User: Which surface of the target is this 75-residue minibinder modelled to cover? The target is a DUF4265 domain-containing protein from Mycobacteriaceae.

Target: MAFNLPLEDDDPEHPWPPYAVETMWVEALGENRYRVENIPFFVKPLAVNDVVRGHPSGSNSAVVWFSDRLEWSGRSTVRVIFFSHADQILDALVEMGCSYERLRQIVAVDIPSGAVVDQVHAFLSDKQASGDLDLEEACLPDRFLR

Starting binder: MRVALKIKDRQYLDRIKQTLDDKNIIATERHRPSPEKIFTLFVNFPDSMSLEEIDDVLAELQSNYEILEEEILPN

Folding the sequences together gives this model.
Amino acid sequence: MAFNLPLEDDDPEHPWPPYAVETMWVEALGENRYRVENIPFFVKPLAVNDVVRGHPSGSNSAVVWFSDRLEWSGRSTVRVIFFSHADQILDALVEMGCSYERLRQIVAVDIPSGAVVDQVHAFLSDKQASGDLDLEEACLPDRFLR
Amino acid sequence: MRVALKIKDRQYLDRIKQTLDDKNIIATERHRPSPEKIFTLFVNFPDSMSLEEIDDVLAELQSNYEILEEEILPN
Repeated sequence: MAFNLPLEDDDPEHPWPPYAVETMWVEALGENRYRVENIPFFVKPLAVNDVVRGHPSGSNSAVVWFSDRLEWSGRSTVRVIFFSHADQILDALVEMGCSYERLRQIVAVDIPSGAVVDQVHAFLSDKQASGDLDLEEACLPDRFLR
Repeated sequence: MRVALKIKDRQYLDRIKQTLDDKNIIATERHRPSPEKIFTLFVNFPDSMSLEEIDDVLAELQSNYEILEEEILPN
């Protein structure tokens, strides 16, 4: 499934996100519904196991474009750029029950639903306050949006 | 061509990632909670590389590092 990524920054030398499109693995559920199967690096809000609506792009039915999220899985997504202690922090996240995908300096973290989200968020916020990482809160429960 | 490598040792993982980066070959590390604590590295070989060149890179990695499993992925 393909996702259009609108630019958040007007600096053409350092665009963010660095790509116009993000592609993700999805499971087709029928009736233009899809389940997200990998951790989103750039698109937000989106989490692993979310149910999304897609549509074919014109005459190319092999490409399915994201339309909107239908159901949130209850899982959370954060993204991290590490300045120090990356391997130690990532090992700790996995021990708390998270999964991650790492592409160069960008790390996408998948957090299970429930109370573990509060523990992981507090841990990462502490590491950000220490200067070890920069945290993006891509998809969290509503209690974090304020 | 995309290949999945299963690696148990983080030091070997880091050295493999550096070797691939030096060759300008993109790799995505994945780690999930598991009893085995096994890392997965998804290697994206560019379309410009021949199968012989890809095999040479994989043989170099396998001769220098313990790789538990190697799988060629569809698409």

Expert: The site includes a target strand from S99 to L103, a helix bearing D87, D91 and V94, and loop residues such as W25, F41 and R104. The starting binder has no reliable placement on the target. All structures and binding effects here come from computation rather than measurement.

User: Call the best design so far the parent. Does the binder's I16M variant bind less well than the parent?

Expert: Yes, it is predicted to bind less well. Position 16 is in the binder's first helix, but neither version docks convincingly, so no contacts explain the loss.

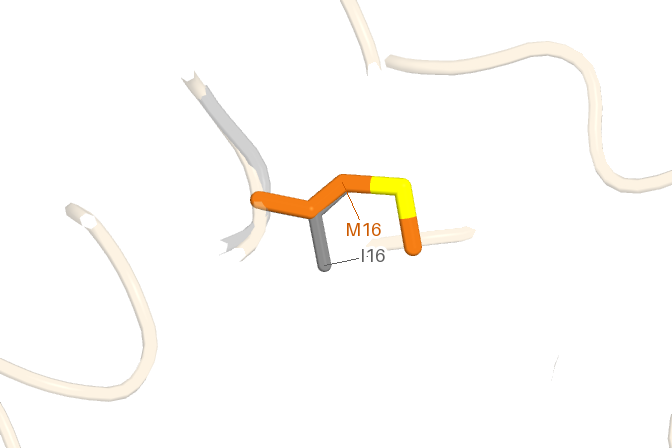
I16M, with the old binder overlaid on the new pose, the old side chain gray and the new orange; target residues, elsewhere blue, are too distant to draw. Throughout, dashed lines are the polar contacts of just the one model drawn; the description keeps to bonds found in a majority of the models.

User: Consider R2M. Does it raise, lower or preserve binding?

Expert: It greatly raises predicted binding and becomes the parent. The binder now has a defined pose, with M2 in its first strand resting against target W25. Methionine suits an aromatic surface, though this contact alone may not explain so large a gain.

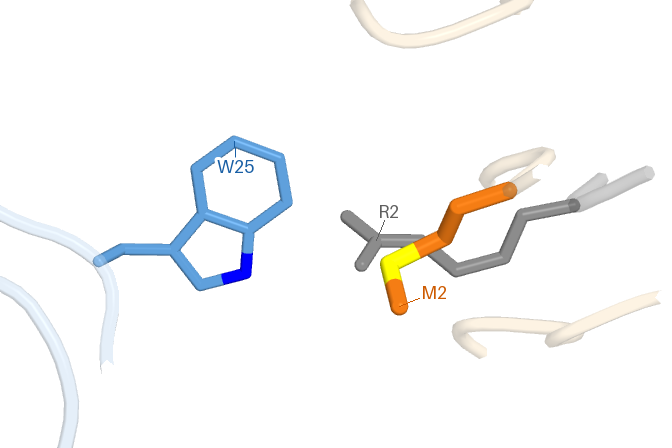
R2M beside target W25.

User: Does K17L/E29I/H31Y/L73R weaken the interaction?

Expert: Yes, the modelled interaction weakens sharply, and the pose becomes uncertain. In the parent's second strand, E29 and H31 make backbone hydrogen bonds with target R102 and Y100, respectively. Binder L73 touches target W25, and binder K17 sits near target R102. Disturbed strand pairing is plausible, but no edit is isolated.

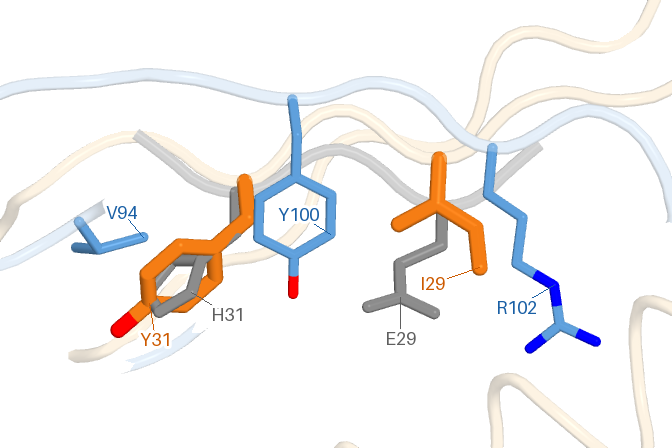
H31Y and E29I with target V94, Y100 and R102.

User: Is R10E worse at binding than the parent?

Expert: Yes, it is predicted to be far worse, with no dependable pose. R10, in the binder's first helix, forms salt bridges with target D87 and D91. Glutamate probably turns that attraction into repulsion.

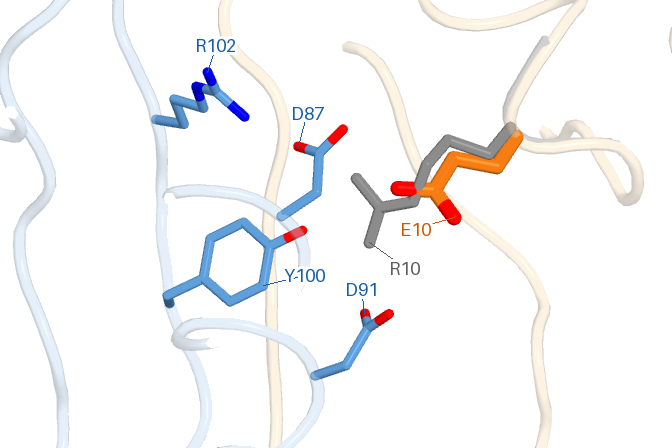
R10E overlaid on the parent's pose, with target D87, D91, Y100 and R102.

User: In short, what is the expected effect of K17M/T28I/R32E/I38P?

Expert: It is expected to diminish binding. Binder I28 adds packing against target E101 and L103, but loop residue E32 only grazes target S99, where arginine rested. Binder M17 and P38 make no lasting contact, and binder R10 and E29 lose some packing. Proline may distort the binder's third strand, though its effect is not separated from the others.

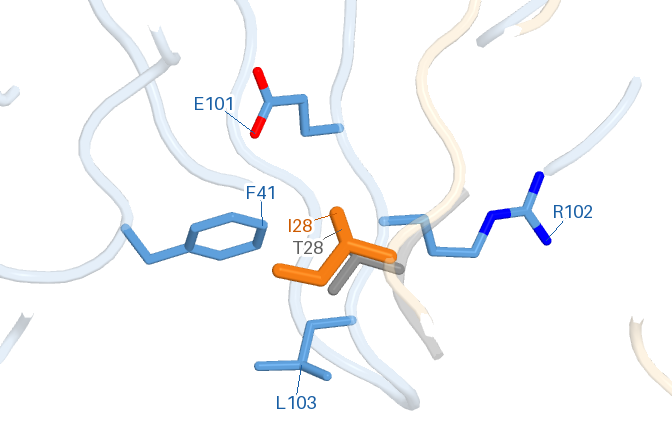
T28I with target F41, E101, R102 and L103.

User: Does K17M/T19I/H31L/R32K bind less well than the parent?

Expert: No, it is predicted to bind about as well, and the parent stays. Binder L31 keeps histidine's packing against target V94 and Y100, along with the backbone bond. Binder M17 and I19 have no steady partner, and K32 only skims the target. A new salt bridge from binder K37 to target D91 brings no net gain.

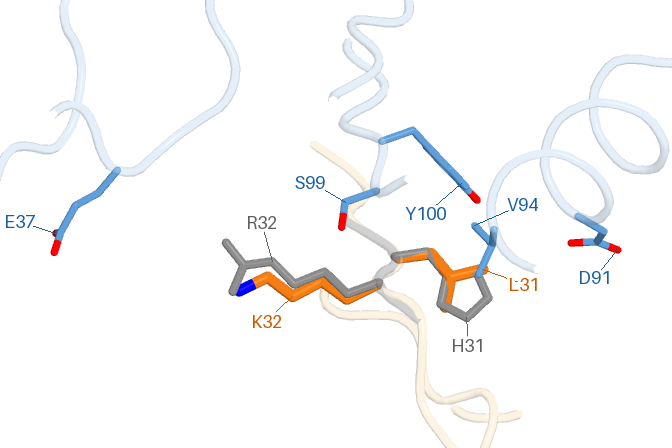
H31L and R32K with target E37, D91, V94, S99 and Y100.

User: Consider E29A. Does it raise, lower or preserve binding?

Expert: It lowers predicted binding severely, leaving no settled pose. Binder E29 hydrogen-bonds to target Y100 and lies against both Y100 and R102. Alanine can still make backbone bonds, so the loss suggests that the glutamate side chain matters.

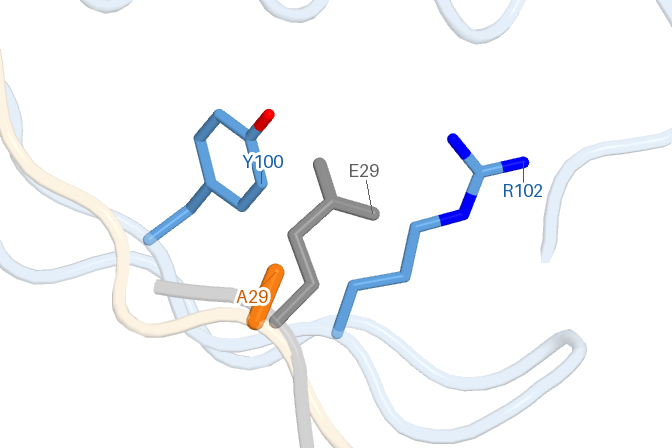
E29A overlaid on the parent's pose, with target Y100 and R102.

User: Does H31K weaken the interaction?

Expert: No, the modelled interaction tightens, and H31K joins R2M in the parent. Lysine retains the packing against target V94 and Y100 and the backbone bond to Y100, while binder P33 loses contact with target V94. A positive charge near target D91 may help, but the contacts here do not establish that.

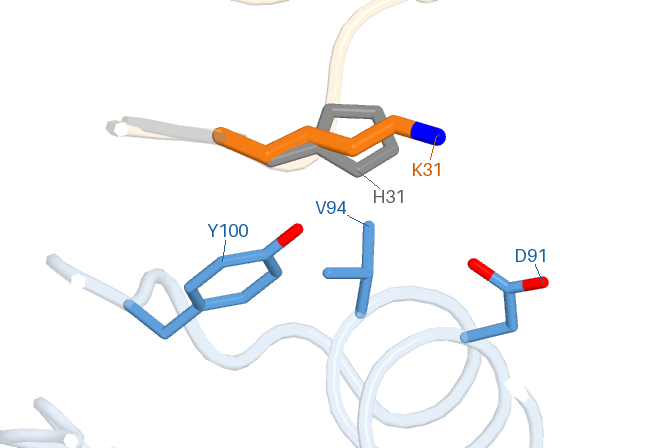
H31K with target D91, V94 and Y100.

User: Is E29Y worse at binding than the parent?

Expert: Yes, it is computed to be much worse, and cannot be placed reliably. In this parent, binder E29 also forms a salt bridge with target R102. Since both small alanine and bulky tyrosine fare badly, glutamate's charge and shape probably suit this spot.

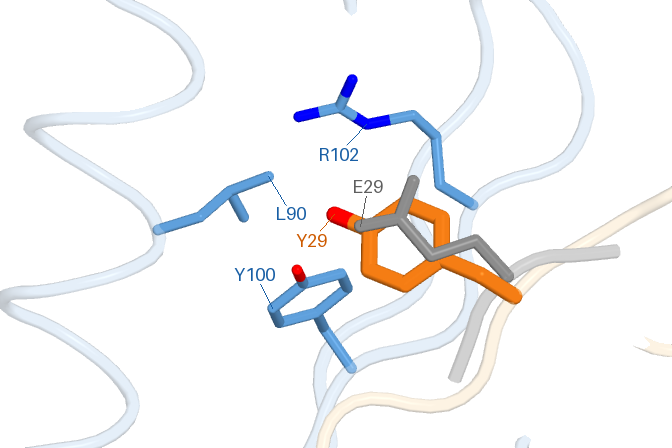
E29Y overlaid on the parent's pose, with target L90, Y100 and R102.

User: Briefly, what is the expected effect of D14H/T28I/R32E/L73E?

Expert: It is expected to enhance binding, and all four edits carry forward. In the binder's first helix, H14 hydrogen-bonds to target D87, where aspartate put two negative charges together. Binder I28 trades target F41 for E101 and L103, binder E32 stays peripheral, and binder E73 gives up leucine's contact with target W25. Relieving the repulsion is a plausible contributor, but no single edit can take the credit.

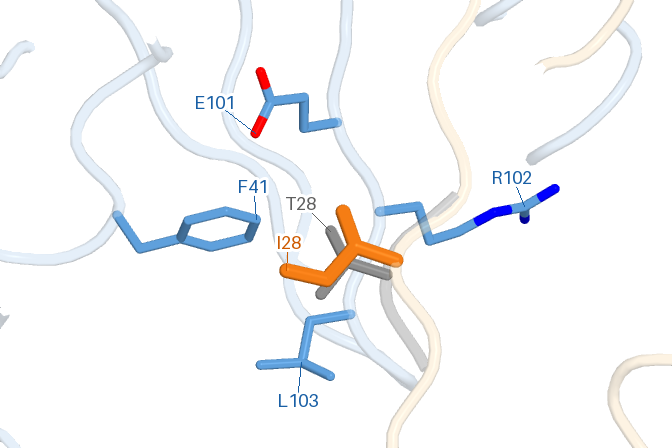
T28I with target F41, E101, R102 and L103.

User: Does K31M bind less well than the parent?

Expert: No, predicted binding is about equal, so lysine stays. Methionine loses the salt bridge that binder K31 now makes with target D91, but keeps the backbone bond and the packing against target V94 and Y100. Binder E29 also loses its bridge to target R102. A new one between binder K37 and target E95 may compensate.

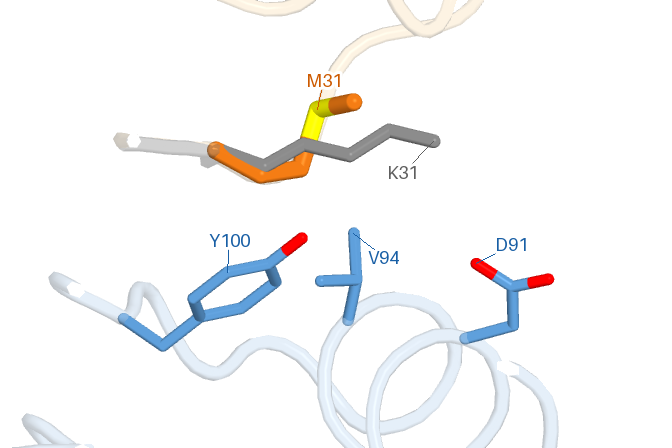
K31M with target D91, V94 and Y100.

User: Consider R10N. Does it raise, lower or preserve binding?

Expert: It lowers computed binding. Asparagine merely brushes target D87, both of arginine's salt bridges disappear, and binder K31 loses its bridge to target D91. A short neutral residue apparently cannot replace arginine's reach and charge.

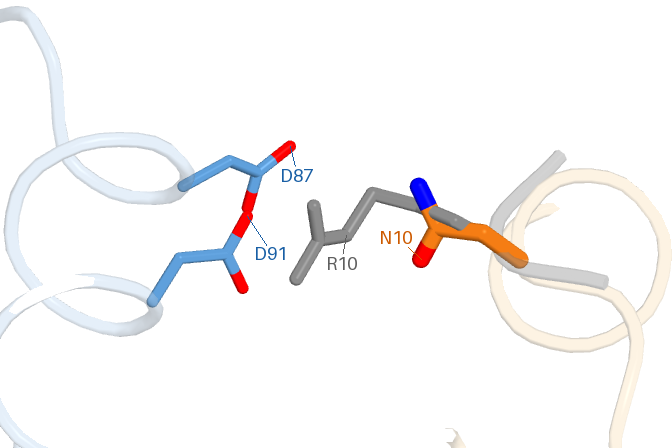
R10N with target D87 and D91.

User: Does D21Q/E29W/E32W/P33F weaken the interaction?

Expert: Yes, it is predicted to weaken greatly, with no trustworthy pose. The edits remove binder D21, which pairs with target R104, and P33, which nestles against target G97, C98 and S99. Losing binder E29 could be enough, judging from the single edits there, but the other changes may contribute.

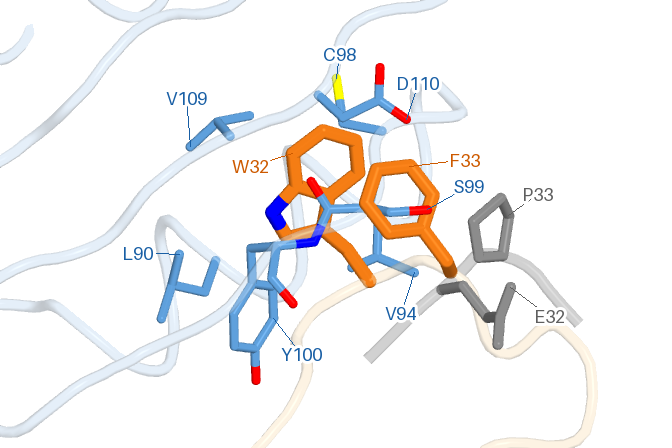
P33F and E32W overlaid on the parent's pose, with target residues including V94, C98, S99 and Y100.

User: Is M2R worse at binding than the parent?

Expert: No, they are predicted to be comparable, and methionine stays. Arginine lies against target W25, which binder M2 now scarcely reaches, and binder I28 gains contact with target F41. Methionine's early advantage seems to depend on the rest of the binder.

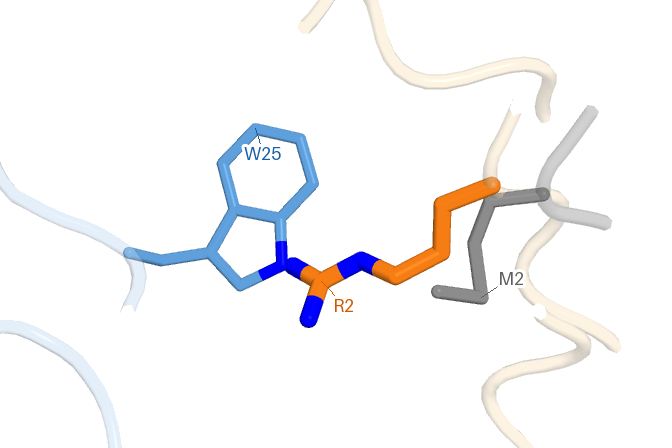
M2R beside target W25.

User: What is the expected effect of R10E/I28V/E32Y/F42S?

Expert: It is expected to diminish binding drastically, leaving the pose unresolved. R10E again sets an acid against target D87 and D91, a change already damaging alone. I28V shortens a packing side chain, and F42S, in the third strand and without steady target contact, might unsettle the binder's fold. Their shares are unknown.

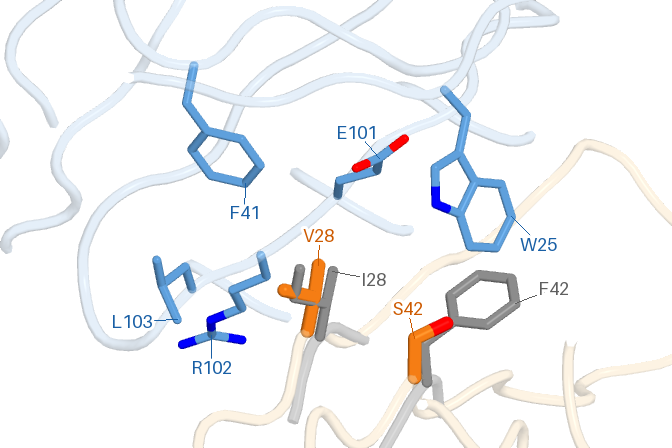
I28V and F42S with target W25, F41, E101, R102 and L103.

User: Does H14K/A27G/E32R/F39W bind less well than the parent?

Expert: Yes, less well in the prediction. Binder W39 gains a hydrogen bond to target Y100, but binder K14 loses histidine's bond to target D87. Binder positions 27 and 32 stay marginal. Salt bridges from binder R30 to target E101 and from binder K31 to target D91 also vanish, so the losses may outweigh the gains.

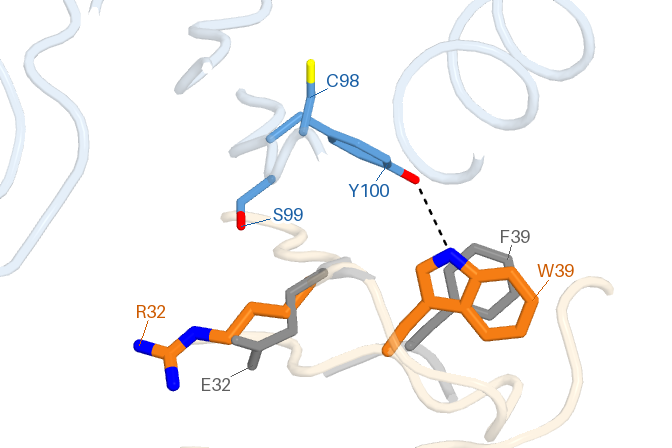
E32R and F39W with target C98, S99 and Y100.

User: Consider N44D. Does it raise, lower or preserve binding?

Expert: It roughly preserves predicted binding, and the parent is unchanged. Neither side chain at this position in the binder's third strand engages the target steadily, which probably explains the tolerance.

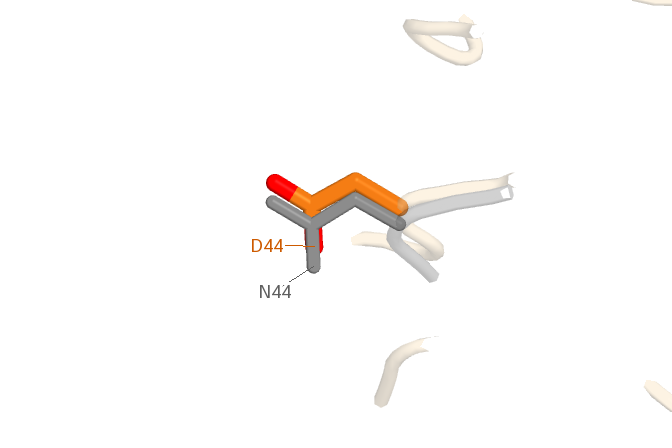
N44D, with no target residue near enough to draw.

User: Which design is best overall?

Expert: The one carrying R2M/D14H/T28I/H31K/R32E/L73E. It has a confidently modelled interface and is predicted to bind far better than the start.

Final binder: MMVALKIKDRQYLHRIKQTLDDKNIIAIERKEPSPEKIFTLFVNFPDSMSLEEIDDVLAELQSNYEILEEEIEPN

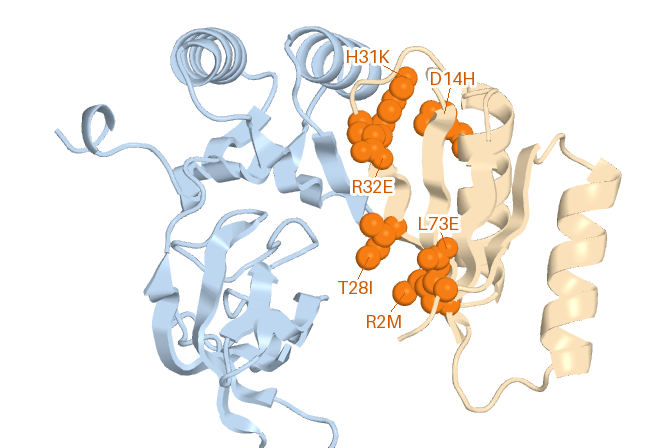
The final complex, with the target pale blue, the binder pale orange and side chains that differ from the start as orange spheres.

User: What does this target want from a binder?

Expert: The predictions favor a binder strand paired with the backbone of target Y100 and R102. On that strand they favor glutamate at 29, and at 31 a side chain able to cover target V94 and Y100, with lysine and methionine comparable. Binder I28, R30 and P33 extend the contact along the target strand and its adjoining loop, though none is tested alone.

On the binder's helix, they favor arginine at 10 facing target D87 and D91. The best design also pairs binder H14 with target D87 and binder D21 with target R104. Late in the series, binder position 2 accepts methionine or arginine, and position 44 accepts aspartate.

The changes to avoid are replacing binder E29 and removing the positive charge at binder position 10, above all by reversing it.